# Editing a minibinder against the head-to-tail stopper

Target, the head-to-tail stopper: MNAAELALHRKGTRDFINRDKTSLVLYPTNETWVAGTKVYNDVPPRPAQDFKVIWPGADQGGKVNTDEGTETSRYDFILVGNWDAVVEIGDHWTEGDDENRQTYVVEWVQPYNGYEVKAGGVSHGDSPSHG

Starting binder: SRLPKTREEVLAMGKIILRQNGLDPSRFRERSMREINGAVVLVMEQDEPDPPGQDYTLNARFRFFVDDDGRLERELRLIRIPPR

A model of the two together, with the target as the first chain:
């Protein structure tokens, strides 16, 4: 893919996101072990980034591309970011207050294609709040 | 080790883990305790910043489950909650 083609794809991704964008602050996960407990520690959040968030609904399941190829995975959300977005497995964000709090955790990241970042994962809460 | 079965056992285990992470369990209050897909999920949260002046409180989400080898696994996820 030449530079002009790459720029067109990147613009296409940006235009797609801008139609229905969400600004998210992702919190990376730092895994440690403390006395036999796996602990996901606080680390500095990433700068705010624009994503299009896709909510597949209650019928979760389907094929996703991973570093090991295509596989069937359960997912509650998909993030689509610009070519320079940063998303890693374990990144998370929280929505809602008190009794309705939901934490969304990235479980997979699509292999980088040069023009978009795509990732997805699962919710840790009672039920998804998006519909 | 075995999966905690009673509310008291689950809370006790959560408090031990908080202390092992340098946190004061008396500063946390239970938010929920549920069983999800065979795991016991405990959520506790600080009511006030600790130490005072910190610009967040901590939400602690514990997961206790038995893995495929029959071993008790313990997970803790710490999340920063803005004070407002």
């Amino acid at each position: 893919m030449n530079a002009a083609e790459l720029a067109l794809h990147r613009k296409g991704t940006r235009d797609f996101i801008n139609r229905d964008k969400t600004s998210l602050v992702l919190y990376p996960t730092n895994e440690t072990w403390v006395a036999g407990t796996k602990v996901y520690n606080d680390v500095p959040p990433r700068p705010a980034q624009d994503f299009k968030v896709i909510w597949p609904g209650a019928d979760q399941g389907g094929k996703v591309n991973t570093d090991e190829g295509t596989e069937t995975s359960r997912y509650d959300f998909i993030l689509v970011g610009n070519w320079d977005a940063v998303v890693e497995i374990g990144d998370h964000w929280t929505e809602g207050d008190d009794e309705n709090r939901q934490t969304y955790v990235v479980e997979w990241v699509q292999p980088y294609n040069g023009y978009e970042v795509k990732a997805g994962g699962v919710s840790h809460g009672d039920s998804p709040s998006h519909g | 080790s075995r999966l905690p079965k009673t509310r008291e056992e689950v809370l006790a285990m959560g408090k031990i883990i908080l202390r092992q992470n340098g946190l004061d369990p008396s500063r946390f209050r239970e938010r929920s305790m549920r069983e999800i897909n065979g795991a016991v999920v405990l959520v506790m949260e600080q009511d006030e910043p600790d130490p005072p002046g910190q610009d967040y409180t901590l939400n602690a989400r514990f997961r206790f489950f038995v893995d495929d080898d029959g071993r008790l696994e313990r997970e803790l996820r710490l999340i920063r909650i803005p004070p407002r």

All structures and binding outcomes here come from computation, and none has been measured.

## Mutant 1

Q: What follows from R to K at position 80 and I to Y at position 81?

A: The modelled interface is about as good as before, so the starting design remains the parent, the best so far. On the binder's fourth strand, Y81 adds a hydrogen bond to target T103, while K80 only grazes target D42. Gains and losses may cancel.

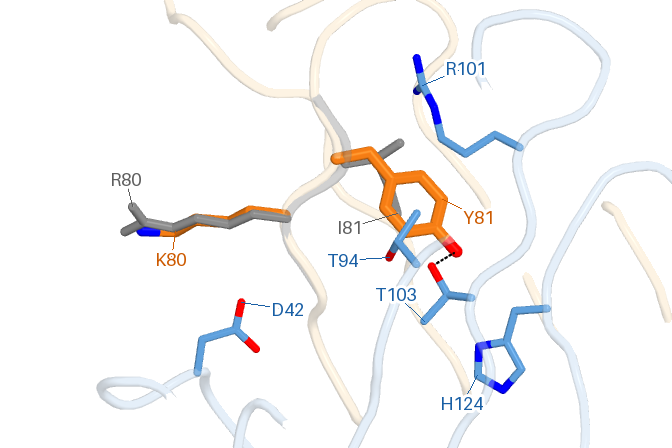
R to K at 80 and I to Y at 81 near target D42, R101 and T103; old side chains are gray, new ones orange and target residues blue. Only one of the repeated predictions is pictured each time, with dashes for its possible hydrogen bonds; the text follows the consensus of the predictions, so the two can differ.

## Mutant 2

Q: How does L to K at position 78 fare?

A: The calculation disfavors it. Binder L78 pairs its backbone with target Y40, and the mutant cannot be placed reliably. A charged side chain may suit this strand pairing poorly.

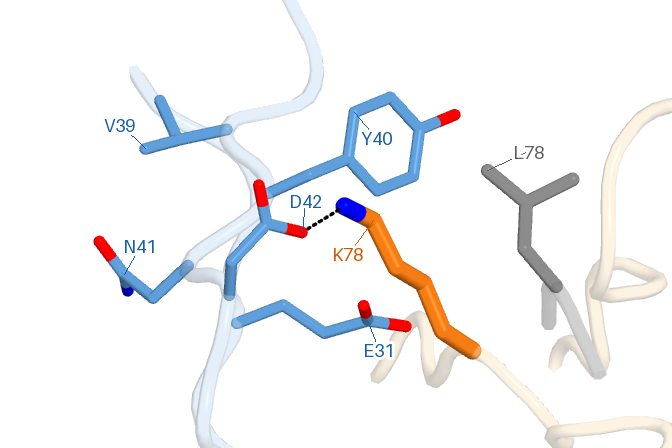
L to K at 78, with target V39, Y40 and N41.

## Mutant 3

Q: What about Q to R at position 20 with E to L at position 75?

A: This is a large predicted loss. In the parent, Q20 on the first helix touches target A35, and E75 lies against target Y40. The mutant's placement is uncertain, and neither edit can be blamed alone.

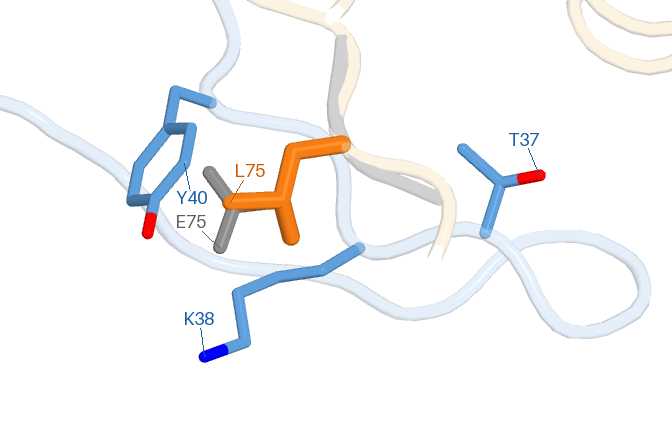
E to L at 75, with target T37, K38 and Y40.

## Mutant 4

Q: What does R to A at position 31 do?

A: The binder is predicted to bind more weakly, with no dependable pose. Its first-strand R31 hydrogen bonds to the backbone of target D98, which alanine's methyl group cannot do.

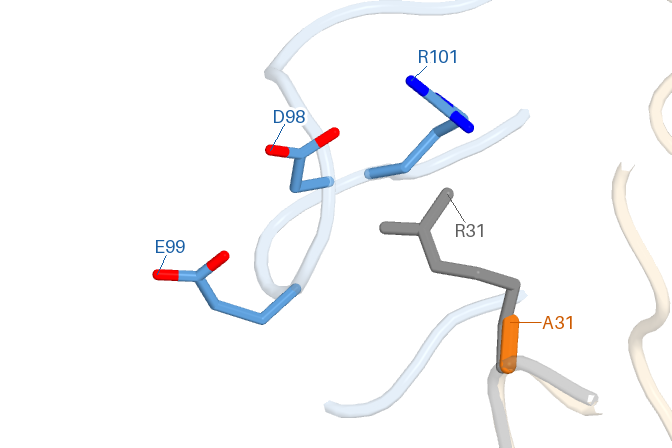
R to A at 31, with target D98, E99 and R101.

## Mutant 5

Q: How does the calculation treat V to Y at position 41?

A: It strongly favors the mutant, which becomes the parent. Neither side chain at this second-strand position touches the target consistently, so direct contacts do not explain the gain. The effect may be indirect: binder R31 gains hydrogen bonds to the backbone of target D126 and S129.

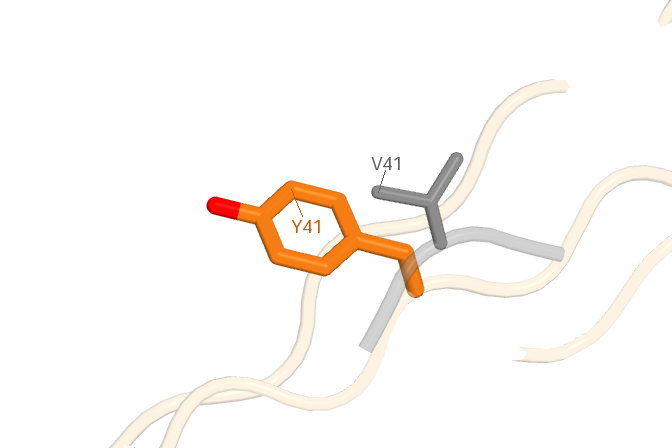
V to Y at 41, with no target residue close enough to draw.

## Mutant 6

Q: What comes of R to K at position 27?

A: Predicted binding is essentially unchanged, and the parent stays. This binder loop position keeps its charge and has no lasting target contact either way.

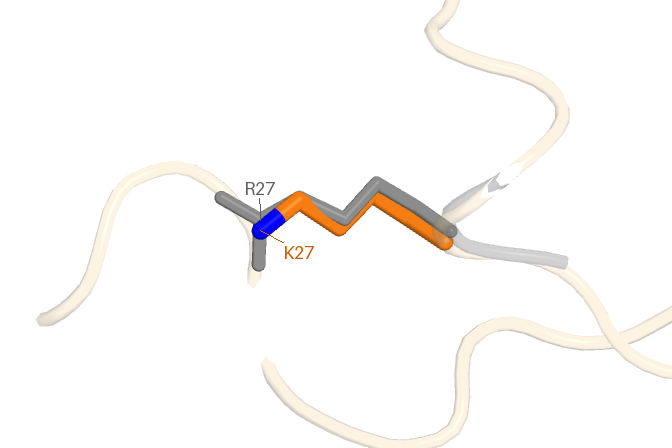
R to K at 27, with no target residue close enough to draw.

## Mutant 7

Q: What follows from R to K at position 31 and V to S at position 43?

A: The modelled interface deteriorates sharply. Binder R31 forms salt bridges with target D98 and D126, whereas K31 merely touches D126. Binder S43 gains a hydrogen bond to D126, apparently too little to replace arginine's branched network, though the edits are not separated.

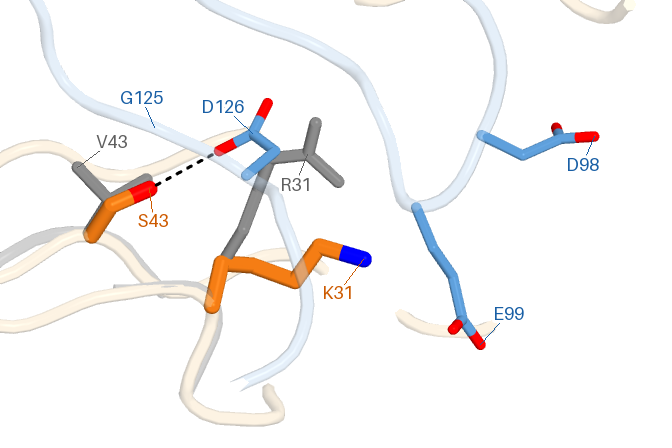
R to K at 31 and V to S at 43, with target D98 and D126.

## Mutant 8

Q: How does R to E at position 80 fare?

A: Much weaker binding is predicted, and the pose is uncertain. In this parent, R80 touches target Y27 and forms a salt bridge with target D42. Reversing the charge probably turns attraction into repulsion.

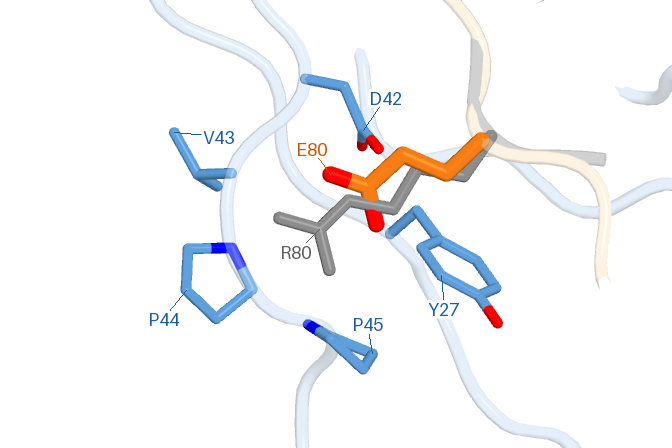
R to E at 80, with target Y27 and D42.

## Mutant 9

Q: What about R to K at position 77 with R to M at position 80?

A: The pair is a predicted loss. Binder K77 still meets target Y40, and M80 still meets target Y27 and D42. Neutral methionine cannot keep the salt bridge, however, and binder R84 loses its own with target D98. Both losses may contribute.

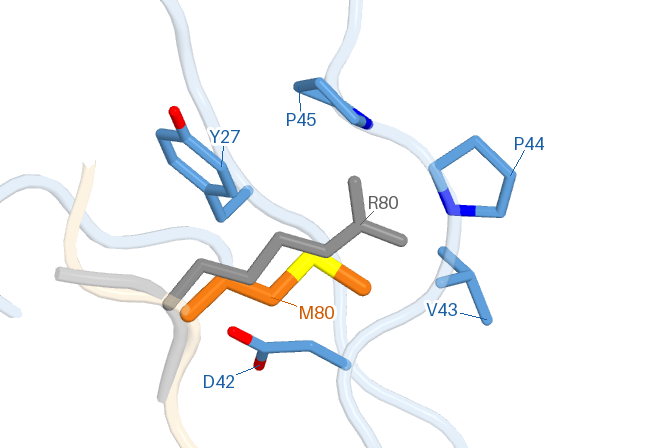
R to M at 80, with target Y27 and D42.

## Mutant 10

Q: What do Q to H at position 20 and N to L at position 59 do?

A: The modelled interface improves, making this the parent. Binder H20 stays against target A35, while third-strand L59 trades a hydrogen bond to target D126 for a light touch on target T103. The pose shifts, bringing binder R34 to target D76 and S123. That repositioning may matter more than either new side chain's contacts.

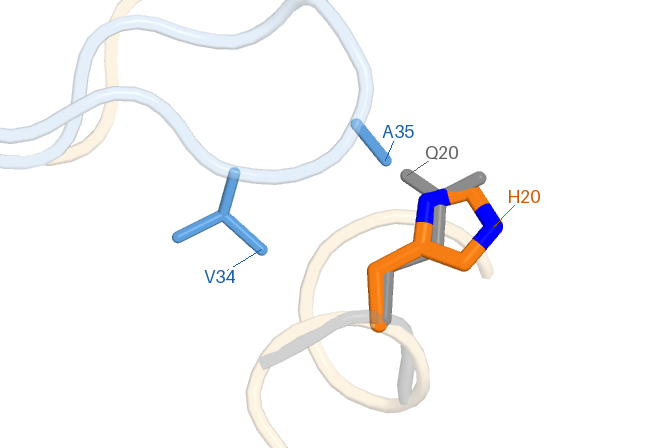
Q to H at 20, with target V34 and A35.

## Mutant 11

Q: What comes of L to Q at position 78 and R to Q at position 84?

A: The calculation strongly disfavors them. Binder Q78 keeps the backbone pairing and adds a hydrogen bond to target N41. At the binder's tail, Q84 loses arginine's hydrogen bond to the backbone of target D98, and P82 loses its bond to target R101. A loosened tail may outweigh the new bond.

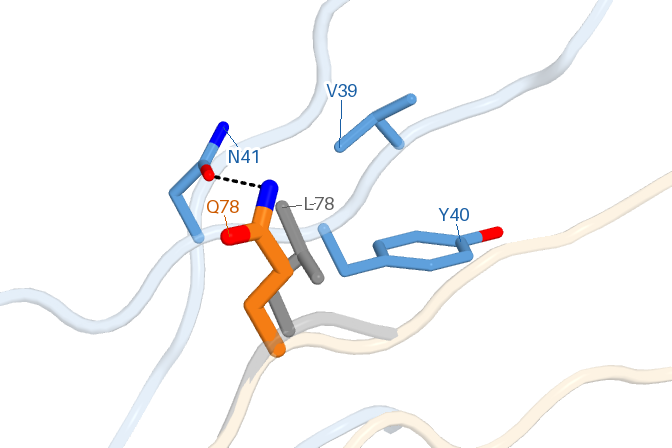
L to Q at 78, with target V39, Y40 and N41.

## Mutant 12

Q: How do R to S at position 61 and E to L at position 75 fare?

A: They bring a large predicted loss and an unreliable pose. Binder R61 forms a salt bridge with target E107 and a hydrogen bond to target H124, both probably beyond serine's reach. Replacing binder E75, beside target K38 and Y40, may also cost.

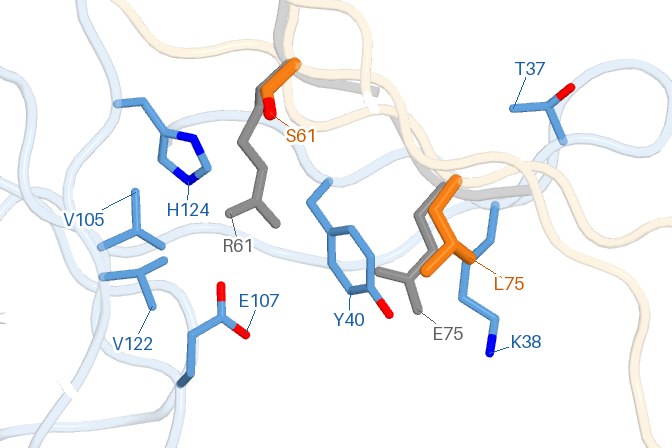
R to S at 61 and E to L at 75, with target K38, Y40, E107 and H124.

## Mutant 13

Q: What follows from R to Y at position 74 and R to F at position 77?

A: The mutant is predicted to bind much more weakly. Binder Y74 loses the hydrogen bonds to the backbone of target G36 and K38. Binder F77 touches more surface but cannot hydrogen bond to target T29. Aromatic bulk seems a poor substitute for these bonds.

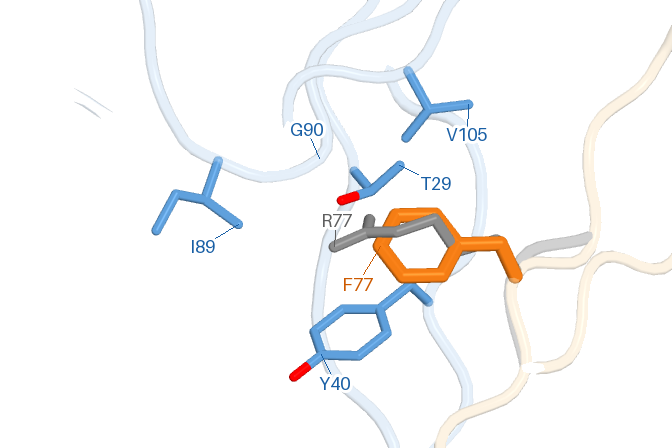
R to F at 77, with target T29, Y40, G90 and V105.

## Mutant 14

Q: What about R to N at position 34 with E to M at position 75?

A: The modelled interface deteriorates greatly. The shorter, neutral N34 loses the binder's salt bridge with target D76 and hydrogen bond to target S123. Binder M75 keeps target Y40 but leaves K38. Either change could be responsible.

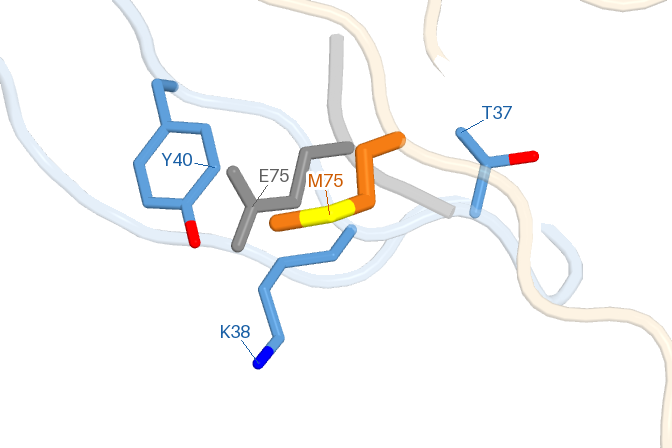
E to M at 75, with target T37, K38 and Y40.

## Mutant 15

Q: What do S to N at position 32 and V to A at position 43 do?

A: They give a predicted gain and are carried forward. Binder S32 has no steady contact, but the longer N32 hydrogen bonds to target H124 and the backbone of G125. Binder A43 still touches H124. The new bonds are a plausible cause, though the smaller alanine may help.

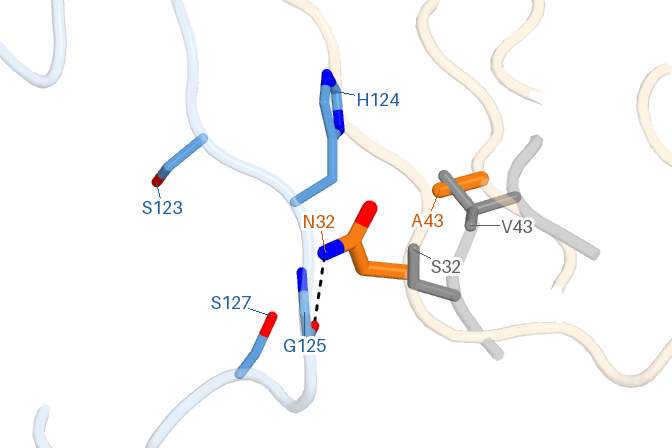
S to N at 32 and V to A at 43, with target H124 and G125.

## Mutant 16

Q: How does R to S at position 74 fare?

A: It is strongly disfavored by the calculation. Binder R74 hydrogen bonds to the backbone of target G36, rests on T37 and pairs with K38. Serine keeps none of this, suggesting that arginine secures this end of the strand.

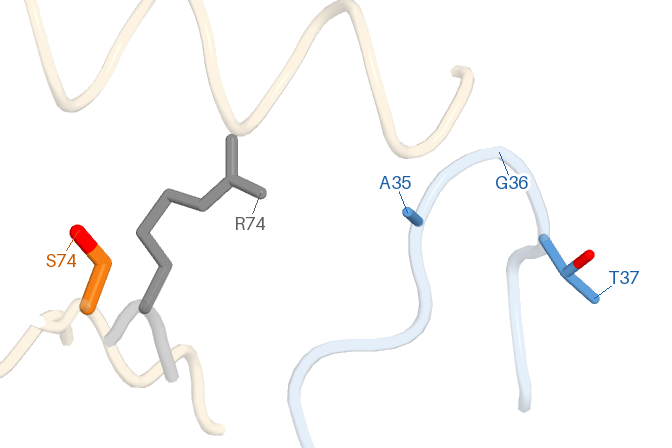
R to S at 74, with target A35, G36 and T37.

## Mutant 17

Q: What comes of H to Q at position 20 and R to F at position 61?

A: A large loss is predicted. Binder Q20 still touches target A35. Binder F61 lies against target V105, V122 and H124 but forfeits the salt bridge with E107 and the hydrogen bond to H124, which is the likelier cause.

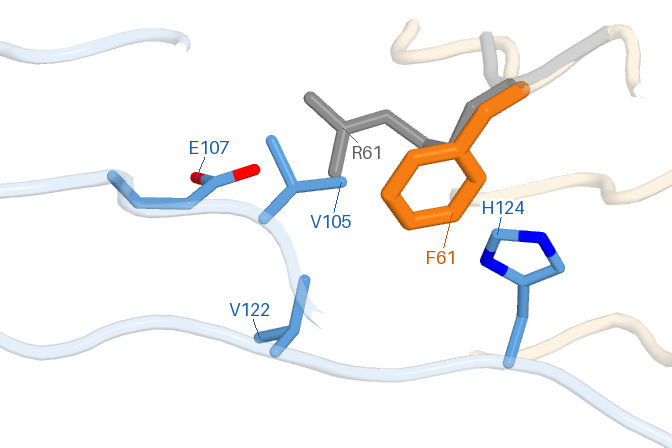
R to F at 61, with target V105, E107, V122 and H124.

## Mutant 18

Q: What follows from R to F at position 77 and I to F at position 79?

A: Predicted binding is far weaker. Binder F77 again loses the hydrogen bond to target T29. Binder F79 adds target V105 to its contacts with H92 and T103, but binder N32 loses its bond to target H124. The rings may disturb the fit.

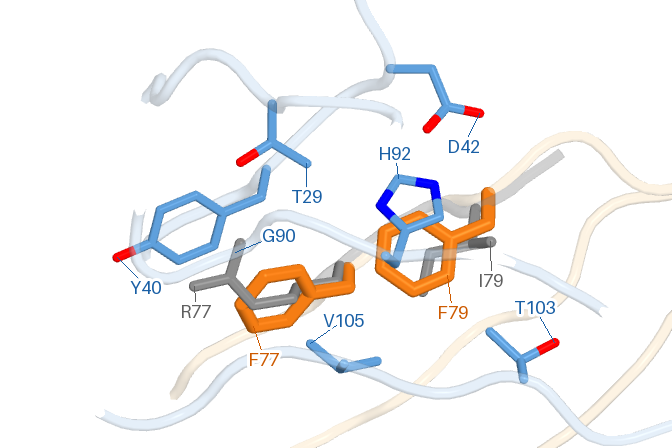
R to F at 77 and I to F at 79, with target T29, Y40, H92 and T103.

## Mutant 19

Q: How do E to K at position 75 and R to M at position 84 fare?

A: The calculation strongly disfavors the pair and finds no trustworthy pose. Binder K75 would put positive charge near target K38, and methionine cannot reproduce binder R84's hydrogen bond to target D98. Their shares of the loss are unknown.

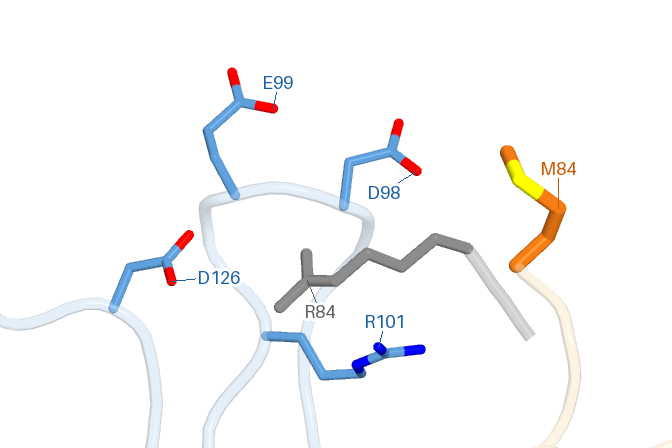
R to M at 84, with target D98, E99 and R101.

## What this target wants

Mutant 15 is the best design overall, strongly favored over the start and confidently placed. It carries H20, N32, Y41, A43 and L59.

Final binder: SRLPKTREEVLAMGKIILRHNGLDPSRFRERNMREINGAVYLAMEQDEPDPPGQDYTLLARFRFFVDDDGRLERELRLIRIPPR

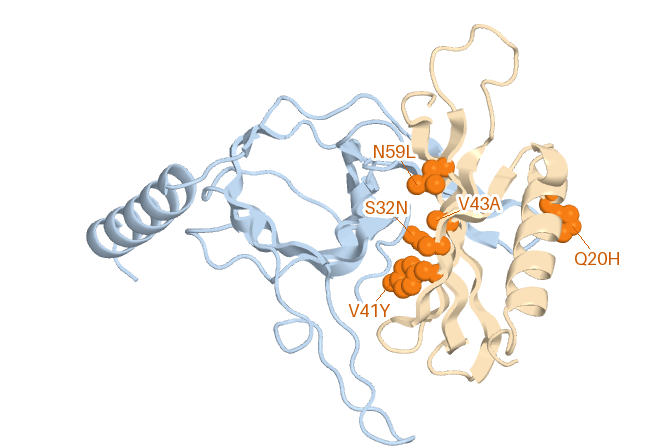
The final complex, with the target pale blue, the binder pale orange and the changed side chains as orange spheres.

The predictions favor a binder strand, positions 74 to 80, paired with the backbone of target K38 to D42. They favor arginine at binder 74, leucine at 78 beside target V39, and positive charge at 80.

Around target H124, they favor binder Y41, which in the final pose lies against target E107, V122 and H124. Paired edits also support N32 for hydrogen bonding and arginines at binder 34, 61, 77 and 84, reaching target D76, E107, T29 and D98 respectively. Binder R31 supplies a salt bridge to target D126.

The calculations disfavor shortening these arginines, trading their polar bonds for aromatic bulk, or putting an acid at binder 80. Every mutant replacing binder E75 is a large predicted loss, although that edit never appears alone.